# Designing a binder for an Enterobacterales DNA-binding protein

The target is a DNA-binding protein from Enterobacterales, possibly a single domain of it.

Target sequence: MDQKNWKVEKQSEEYIKAVKRTITELPGGYSEAADWLGITENSLFNRLRVNGDQTFPIAWAKVLQKAGGTTYVIDALAKSCGGTFVPFPENDNLGATDIHQKLLEVYEDVSSYSRLVTEATEDGEVDQLELEQLEMGLYKSTVTMQQHLCLVIKTFCNPEKVNAPSCSSGRSIATKSICVES

The site is a greasy, mostly helical surface running from L103 through V110, Y113, V117, L134, L138, M145 and L149 to F156. At one end lies an acidic loop with E122, D123, E125 and D127.

The starting binder is a 71-residue minibinder, a loop followed by two helices.

Starting binder: GRKYHFDKEEFQRILQEFEQELKKFFKKLERARSSSSPSSEEYRSLLSQYNRIIQDFRQRMMQFFQDVRNQ

A model of the two together, with the target as the first chain:
Amino acid sequence: MDQKNWKVEKQSEEYIKAVKRTITELPGGYSEAADWLGITENSLFNRLRVNGDQTFPIAWAKVLQKAGGTTYVIDALAKSCGGTFVPFPENDNLGATDIHQKLLEVYEDVSSYSRLVTEATEDGEVDQLELEQLEMGLYKSTVTMQQHLCLVIKTFCNPEKVNAPSCSSGRSIATKSICVES
Amino acid sequence: GRKYHFDKEEFQRILQEFEQELKKFFKKLERARSSSSPSSEEYRSLLSQYNRIIQDFRQRMMQFFQDVRNQ
């Protein structure tokens, strides 16, 4: 049946599952998603069937991800290709001078994830849903770690004034300056 | 639904090895920061090392989760 016809499925179960999760994480759920896309909820549900006649366009998935601030769809696509998606860090962390603190936060994230998994699996068993939740936790933790790497790299490779006069001025007076570390 | 045995000792072993690799990397990063700003080649080496540590961890954990599913 399938050697020449490994054929493109119209949309994979994993893709649809990611879209559904994107929608349910919107504050208004399916109603909000339909509004963003300019369609009815019935039309939305029809496009979410794995083997239906209609597909869920990637352009719509991008809109919903942007609206919800999530990356479930692109994560699923990257995973299907044997990789992972790592978004660029947000520029809302203007305290880049706290790189040491950010590195400690990565370390704490690893410990927190370990404790969460240990507690969630305390009886030594998991069901399918729990296993999916633990895998999602893994993805979130490692994406955060890679985002912190991007921030570290930005600071190390292109600090705007890594040798600014304040940092290397040689002033003997103990003053707090913009660029001299405490 | 179906229940799977979760081997907590194997999970912890994978995580502990990852934490050890992170500790080694962070010590290396601190030494580089204390000495001078990294050169372009040092930067690429540090980036490559960190990415490899993360990718190895993901691969091992994904294999662990697959082994759980294949019970």

Its loop (K3 to F6) ran along the acidic loop, while F11, F18, F26, Y43, L47, F57 and F65 covered the greasy helices. R69 formed a salt bridge with E135. All structures and binding effects here are computer predictions; nothing was measured in a laboratory. Each mutant is compared with the reference, meaning the best design so far.

## F6→V

Per the model, F6→V probably enhanced recognition of the target, and the mutant became the reference. In the binder's loop, F6 packed against the target's V117, T121, V126 and L134. V6 kept only T121 and V126, plus the backbone H-bond with G124. The smaller side chain may have let the binder settle better, as the pose shifted and F11 picked up T121 and L134.

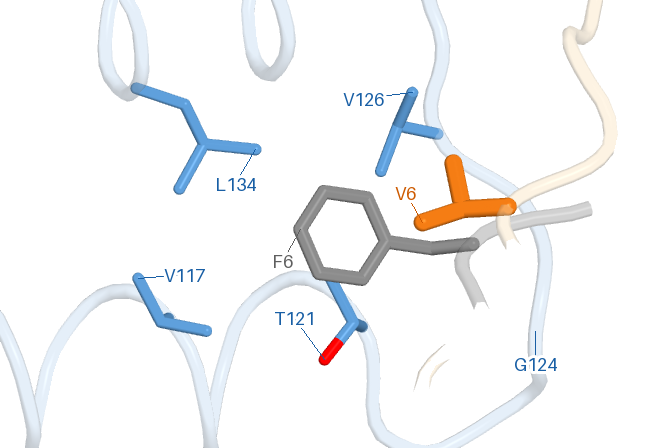
Close-up of F6→V, with the old side chain in gray, the new one in orange and the target's V117, T121, G124, V126 and L134 in blue. The close-ups each come from a single predicted structure, whose polar contacts are dashed; the text follows the consensus of the predictions, so the two can differ.

## K3→R

The predicted effect of K3→R on binding was neutral, so the reference stayed. K3 had rested on the target's D127. R3 instead formed salt bridges with D123 and E125. Both side chains are positively charged, which probably suits this acidic loop either way.

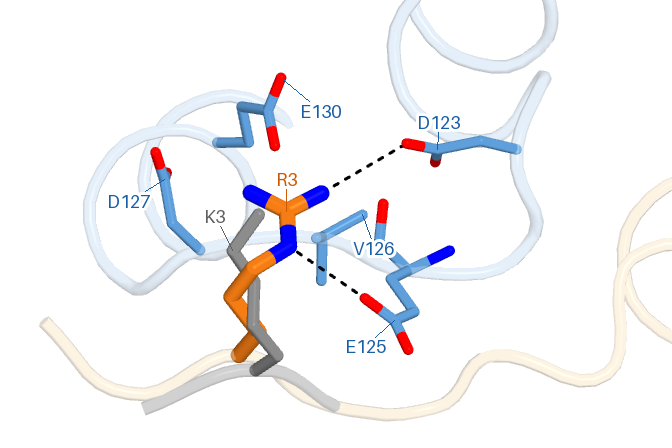
Close-up of K3→R beside the target's D123, E125, V126, D127 and E130.

## Q55→M + R69→L

With Q55→M + R69→L on the binder, predicted binding was far down vs. the reference, which stayed. Both residues sit on helix 2. Q55 had made only marginal contact with the target, whereas R69 packed on L131 and bridged E135. The model gave no dependable pose for the mutant, so its contacts can't be read. Losing the charge opposite E135 may have hurt, but the pair doesn't separate the two swaps.

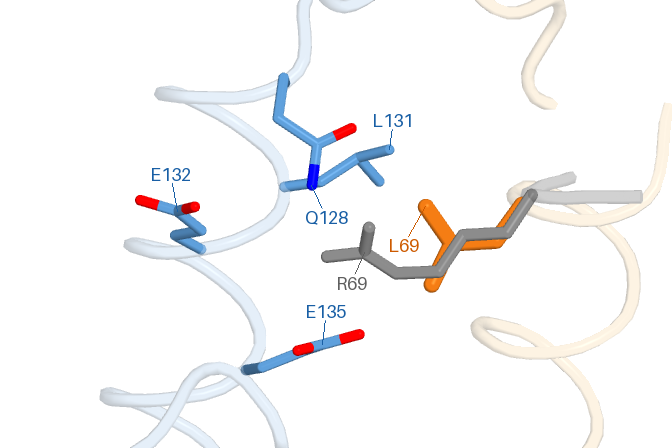
Close-up of R69→L from the double mutant, near the target's Q128, L131, E132 and E135.

## V6→I + L22→E + Y43→N + F57→L

After V6→I + L22→E + Y43→N + F57→L, the binder was predicted to show a large loss in affinity relative to the reference, which was kept. V6 had packed on the target's T121 and V126, L22 on M145, Y43 on F156, and F57 on Y113 and L138. Again no trustworthy pose emerged. Putting polar E and N where greasy contacts had been is a plausible cause, though no swap was tested alone.

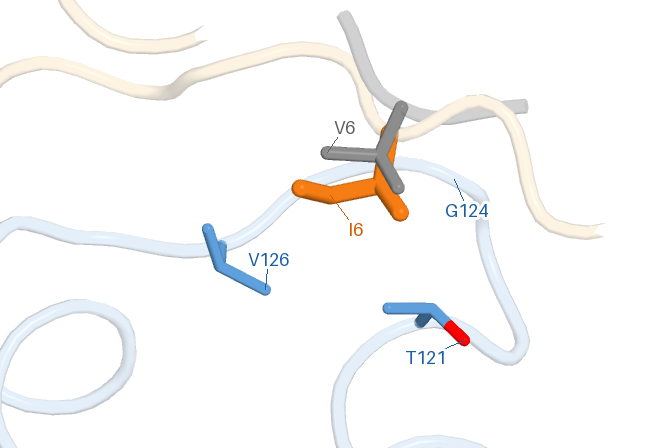
Close-up of V6→I from the quadruple mutant, near the target's T121, G124 and V126.

## F11→M + L22→D

Predicted call for F11→M + L22→D: essentially no change in binding, and the reference stayed. On helix 1, M11 kept F11's packing on the target's V117 and T121 but lost L134. D22 gave up L22's contact with M145. M is still greasy, which may explain why position 11 coped; the contacts don't show why losing L22 cost so little.

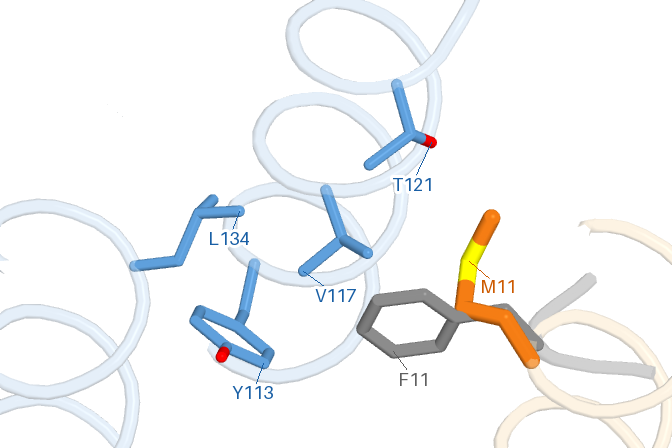
Close-up of F11→M from the double mutant, with the target's Y113, V117, T121 and L134.

## R58→H

R58→H was probably a worse binder, and the reference stayed. From helix 2, the R58 side chain had H-bonded to the backbone of the target's G82. H58 bonded to and packed on T142 instead. The shorter H probably can't replace R's longer reach.

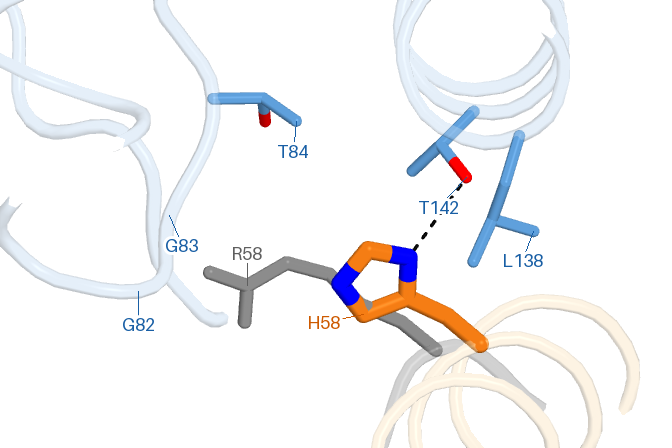
Close-up of R58→H, with the target's G82, G83, T84, L138 and T142.

## R69→I

Per the model, R69→I probably impaired recognition of the target, so the reference stayed. This swap tested position 69 alone. R69's salt bridge with E135 and packing on L131 gave way to marginal contact with both. I is uncharged and can't pair with E135, the likeliest reason for the loss, even though R44, N51 and M62 gained contacts elsewhere.

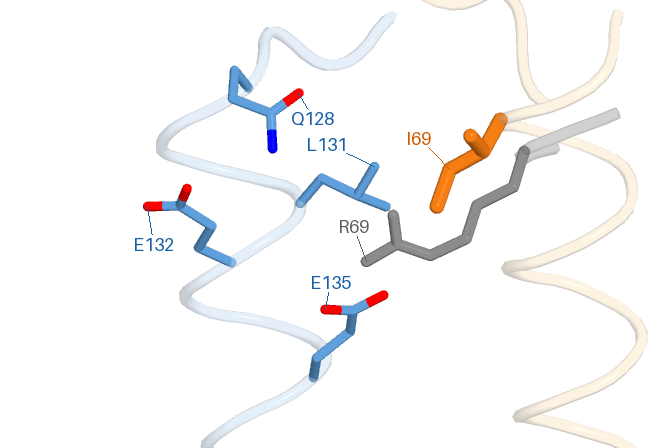
Close-up of R69→I, with the target's Q128, L131, E132 and E135.

## K3→R + K8→R + S40→A + N51→Q

The predicted effect of K3→R + K8→R + S40→A + N51→Q on binding was favorable, and this mutant became the reference. R3 again bridged the target's D123 and E125. The side chain at 8 moved its H-bond from the backbone of E122 to that of T121. Q51 kept N51's packing on L149 and added an H-bond to Q146, while position 40 had no steady contact before or after. K3→R alone had been neutral, so the gain probably needed at least one of the others; which one is unknown.

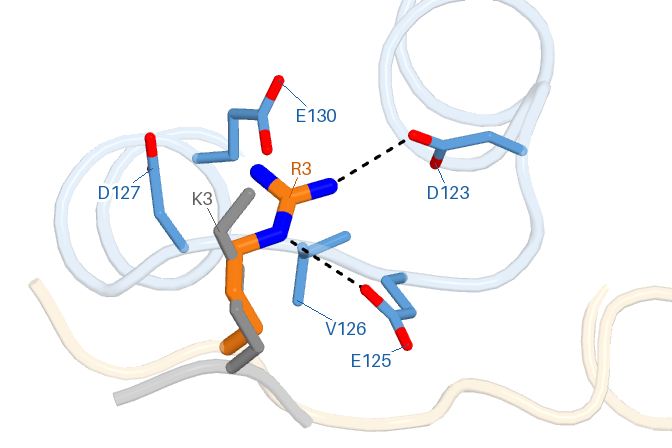
Close-up of K3→R from the quadruple mutant, with the target's D123, E125, V126, D127 and E130.

## Y50→L + M61→I

With Y50→L + M61→I on the binder, predicted binding was far down vs. the reference, which stayed. Y50 had H-bonded to the target's H148 and packed on it and L149. L50 packed on L149, C150 and I153, but has no polar group to bond H148. I61 kept L138 and lost Y113. The missing H-bond may matter, but the two swaps weren't separated.

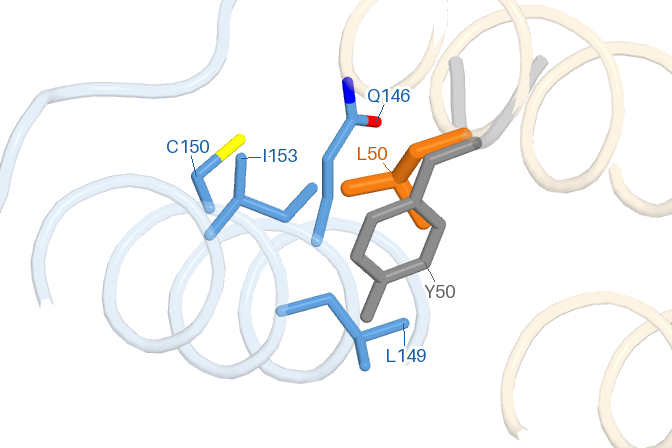
Close-up of Y50→L from the double mutant, with the old binder laid onto the new pose and the target's Q146, L149, C150 and I153 shown.

## L47→A

After L47→A, the binder was predicted to show a gain in affinity over the reference, and it took over that role. L47 had packed on the target's L149, V152 and I153; A47 touched only I153. Lost contacts don't explain a gain, but the smaller side chain may have relieved crowding.

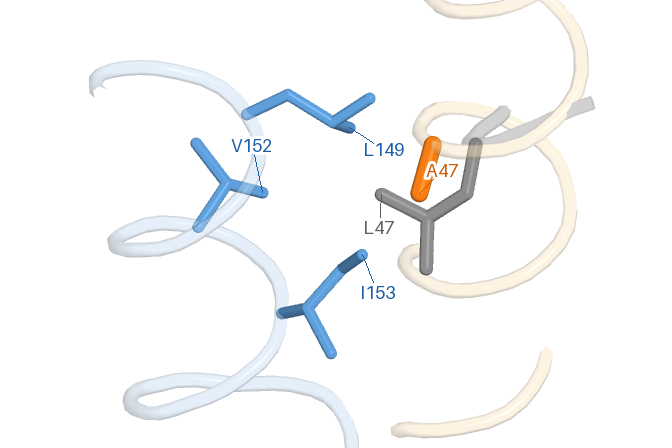
Close-up of L47→A, with the target's L149, V152 and I153.

## Y4→F + A47→Y

Predicted call for Y4→F + A47→Y: a large reduction in binding, with the reference unchanged. F4 kept Y4's backbone pairing with the target's V126 and its packing, but without a hydroxyl it lost the H-bond to Q128. Y47 gained L149 and I178. Either the lost H-bond or the bulk at 47 could be to blame.

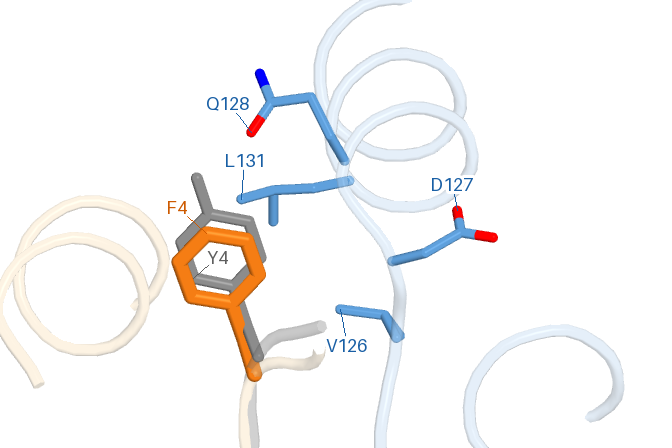
Close-up of Y4→F from the double mutant, with the target's V126, D127, Q128 and L131.

## E19→H

E19→H was probably a neutral change, and the reference stayed. Both side chains packed on the target's V110 from helix 1. H19 added an H-bond to S114, while L22 lost M145 nearby, and these changes may have offset each other.

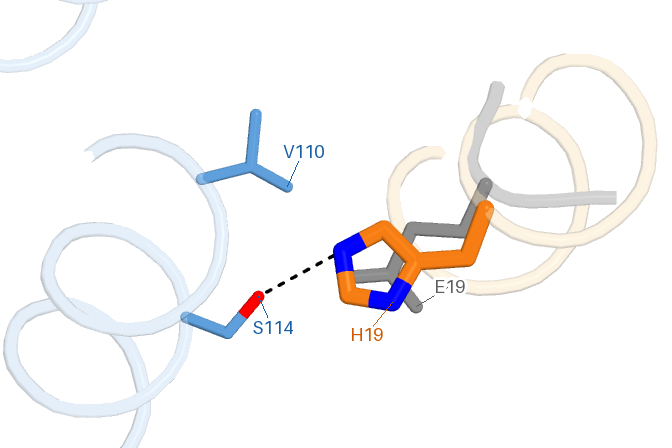
Close-up of E19→H, with the target's V110 and S114.

## P38→A + F65→L

Per the model, P38→A + F65→L probably enhanced recognition of the target, and the mutant became the reference. Position 38, between the helices, had no steady contact before or after. F65 had packed on the target's L131, L134, E135 and L138; L65 kept L134 and E135. L is smaller but still greasy, which may suit this spot, though the pair leaves the credit open.

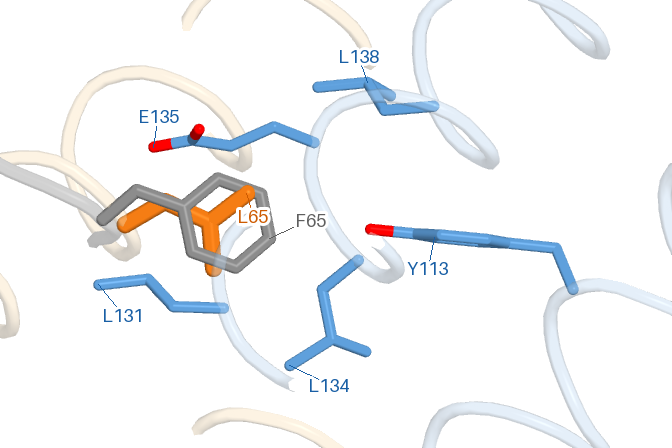
Close-up of F65→L from the double mutant, with the target's Y113, L131, L134, E135 and L138.

## Q12→M + Y43→M + Y50→D + L65→N

The predicted effect of Q12→M + Y43→M + Y50→D + L65→N on binding was strongly detrimental, and the reference stayed. M12 lost Q12's H-bond to the target's T118, and D50 lost Y50's contacts with H148. N65 barely reached L131 and E135, while M43 still packed on F156. Polar side chains at greasy positions 50 and 65 are a likely burden, but the shares can't be divided.

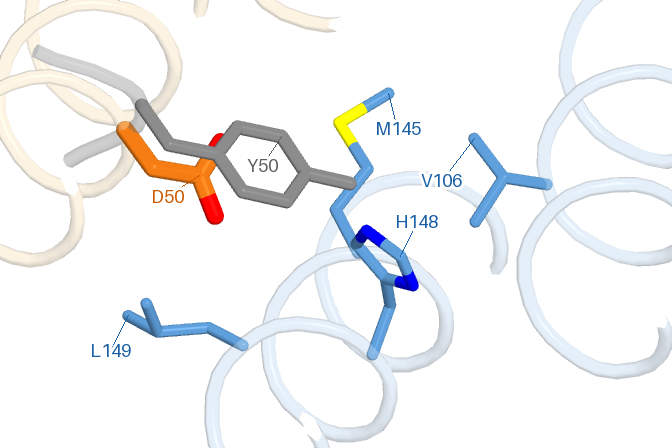
Close-up of Y50→D from the quadruple mutant, with the target's V106, M145, H148 and L149.

## I54→A + R58→I

With I54→A + R58→I on the binder, predicted binding was far down vs. the reference, which stayed. I54 had packed on the target's M145 and L149; A54 scarcely met M145. R58 had only grazed its neighbors, while I58 packed on T142 and M145. The smaller A probably left greasy surface uncovered, though the R58 swap may share the blame.

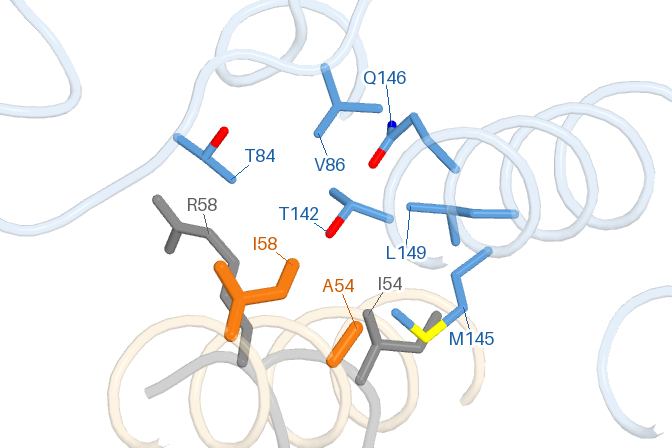
Close-up of I54→A + R58→I, with the target's T84, V86, T142, M145, Q146 and L149.

## The best design

The best design overall was the P38→A + F65→L mutant, which also carried K3→R, F6→V, K8→R, S40→A, L47→A and N51→Q. It was predicted to bind far better than the starting binder.

Best binder: GRRYHVDREEFQRILQEFEQELKKFFKKLERARSSSSASAEEYRSLASQYQRIIQDFRQRMMQFLQDVRNQ

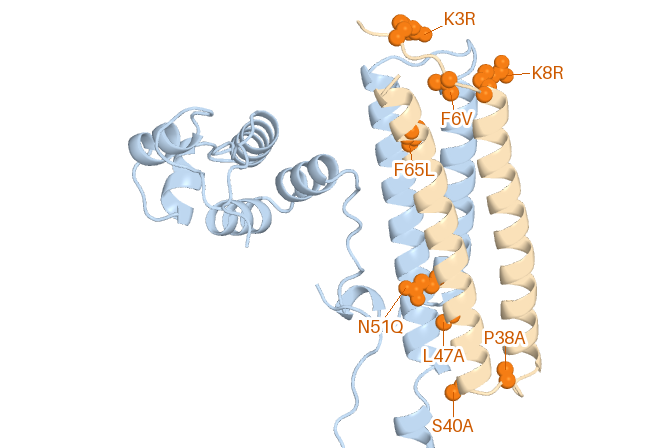
The whole complex, with the target in pale blue, the binder in pale orange and the side chains that differ from the start as orange spheres.

## What this target wants from a binder

The predictions favor positive charge at both ends of the acidic stretch. R69 opposite E135 has the clearest support, since R69→I alone was worse. At position 3, K and R looked interchangeable beside D123, E125 and D127.

Along the greasy helices, they favor side chains matched in size as well as character. V beat F at position 6, and A beat L at 47 against I153. L at 65 came with a gain, but alongside P38→A. Position 11 tolerated M in place of F, and 19 accepted E or H.

R58 is best kept, as H alone was worse. Y50 by H148, Y4 by Q128 and I54 by M145 and L149 also look worth keeping, though each was changed only alongside other swaps. The main things to avoid are losing the charge at 69 and, more tentatively, placing polar side chains in the greasy stretch or bulk at 47. Extra contacts alone were a poor guide: L47→A lost some and was still predicted to improve binding.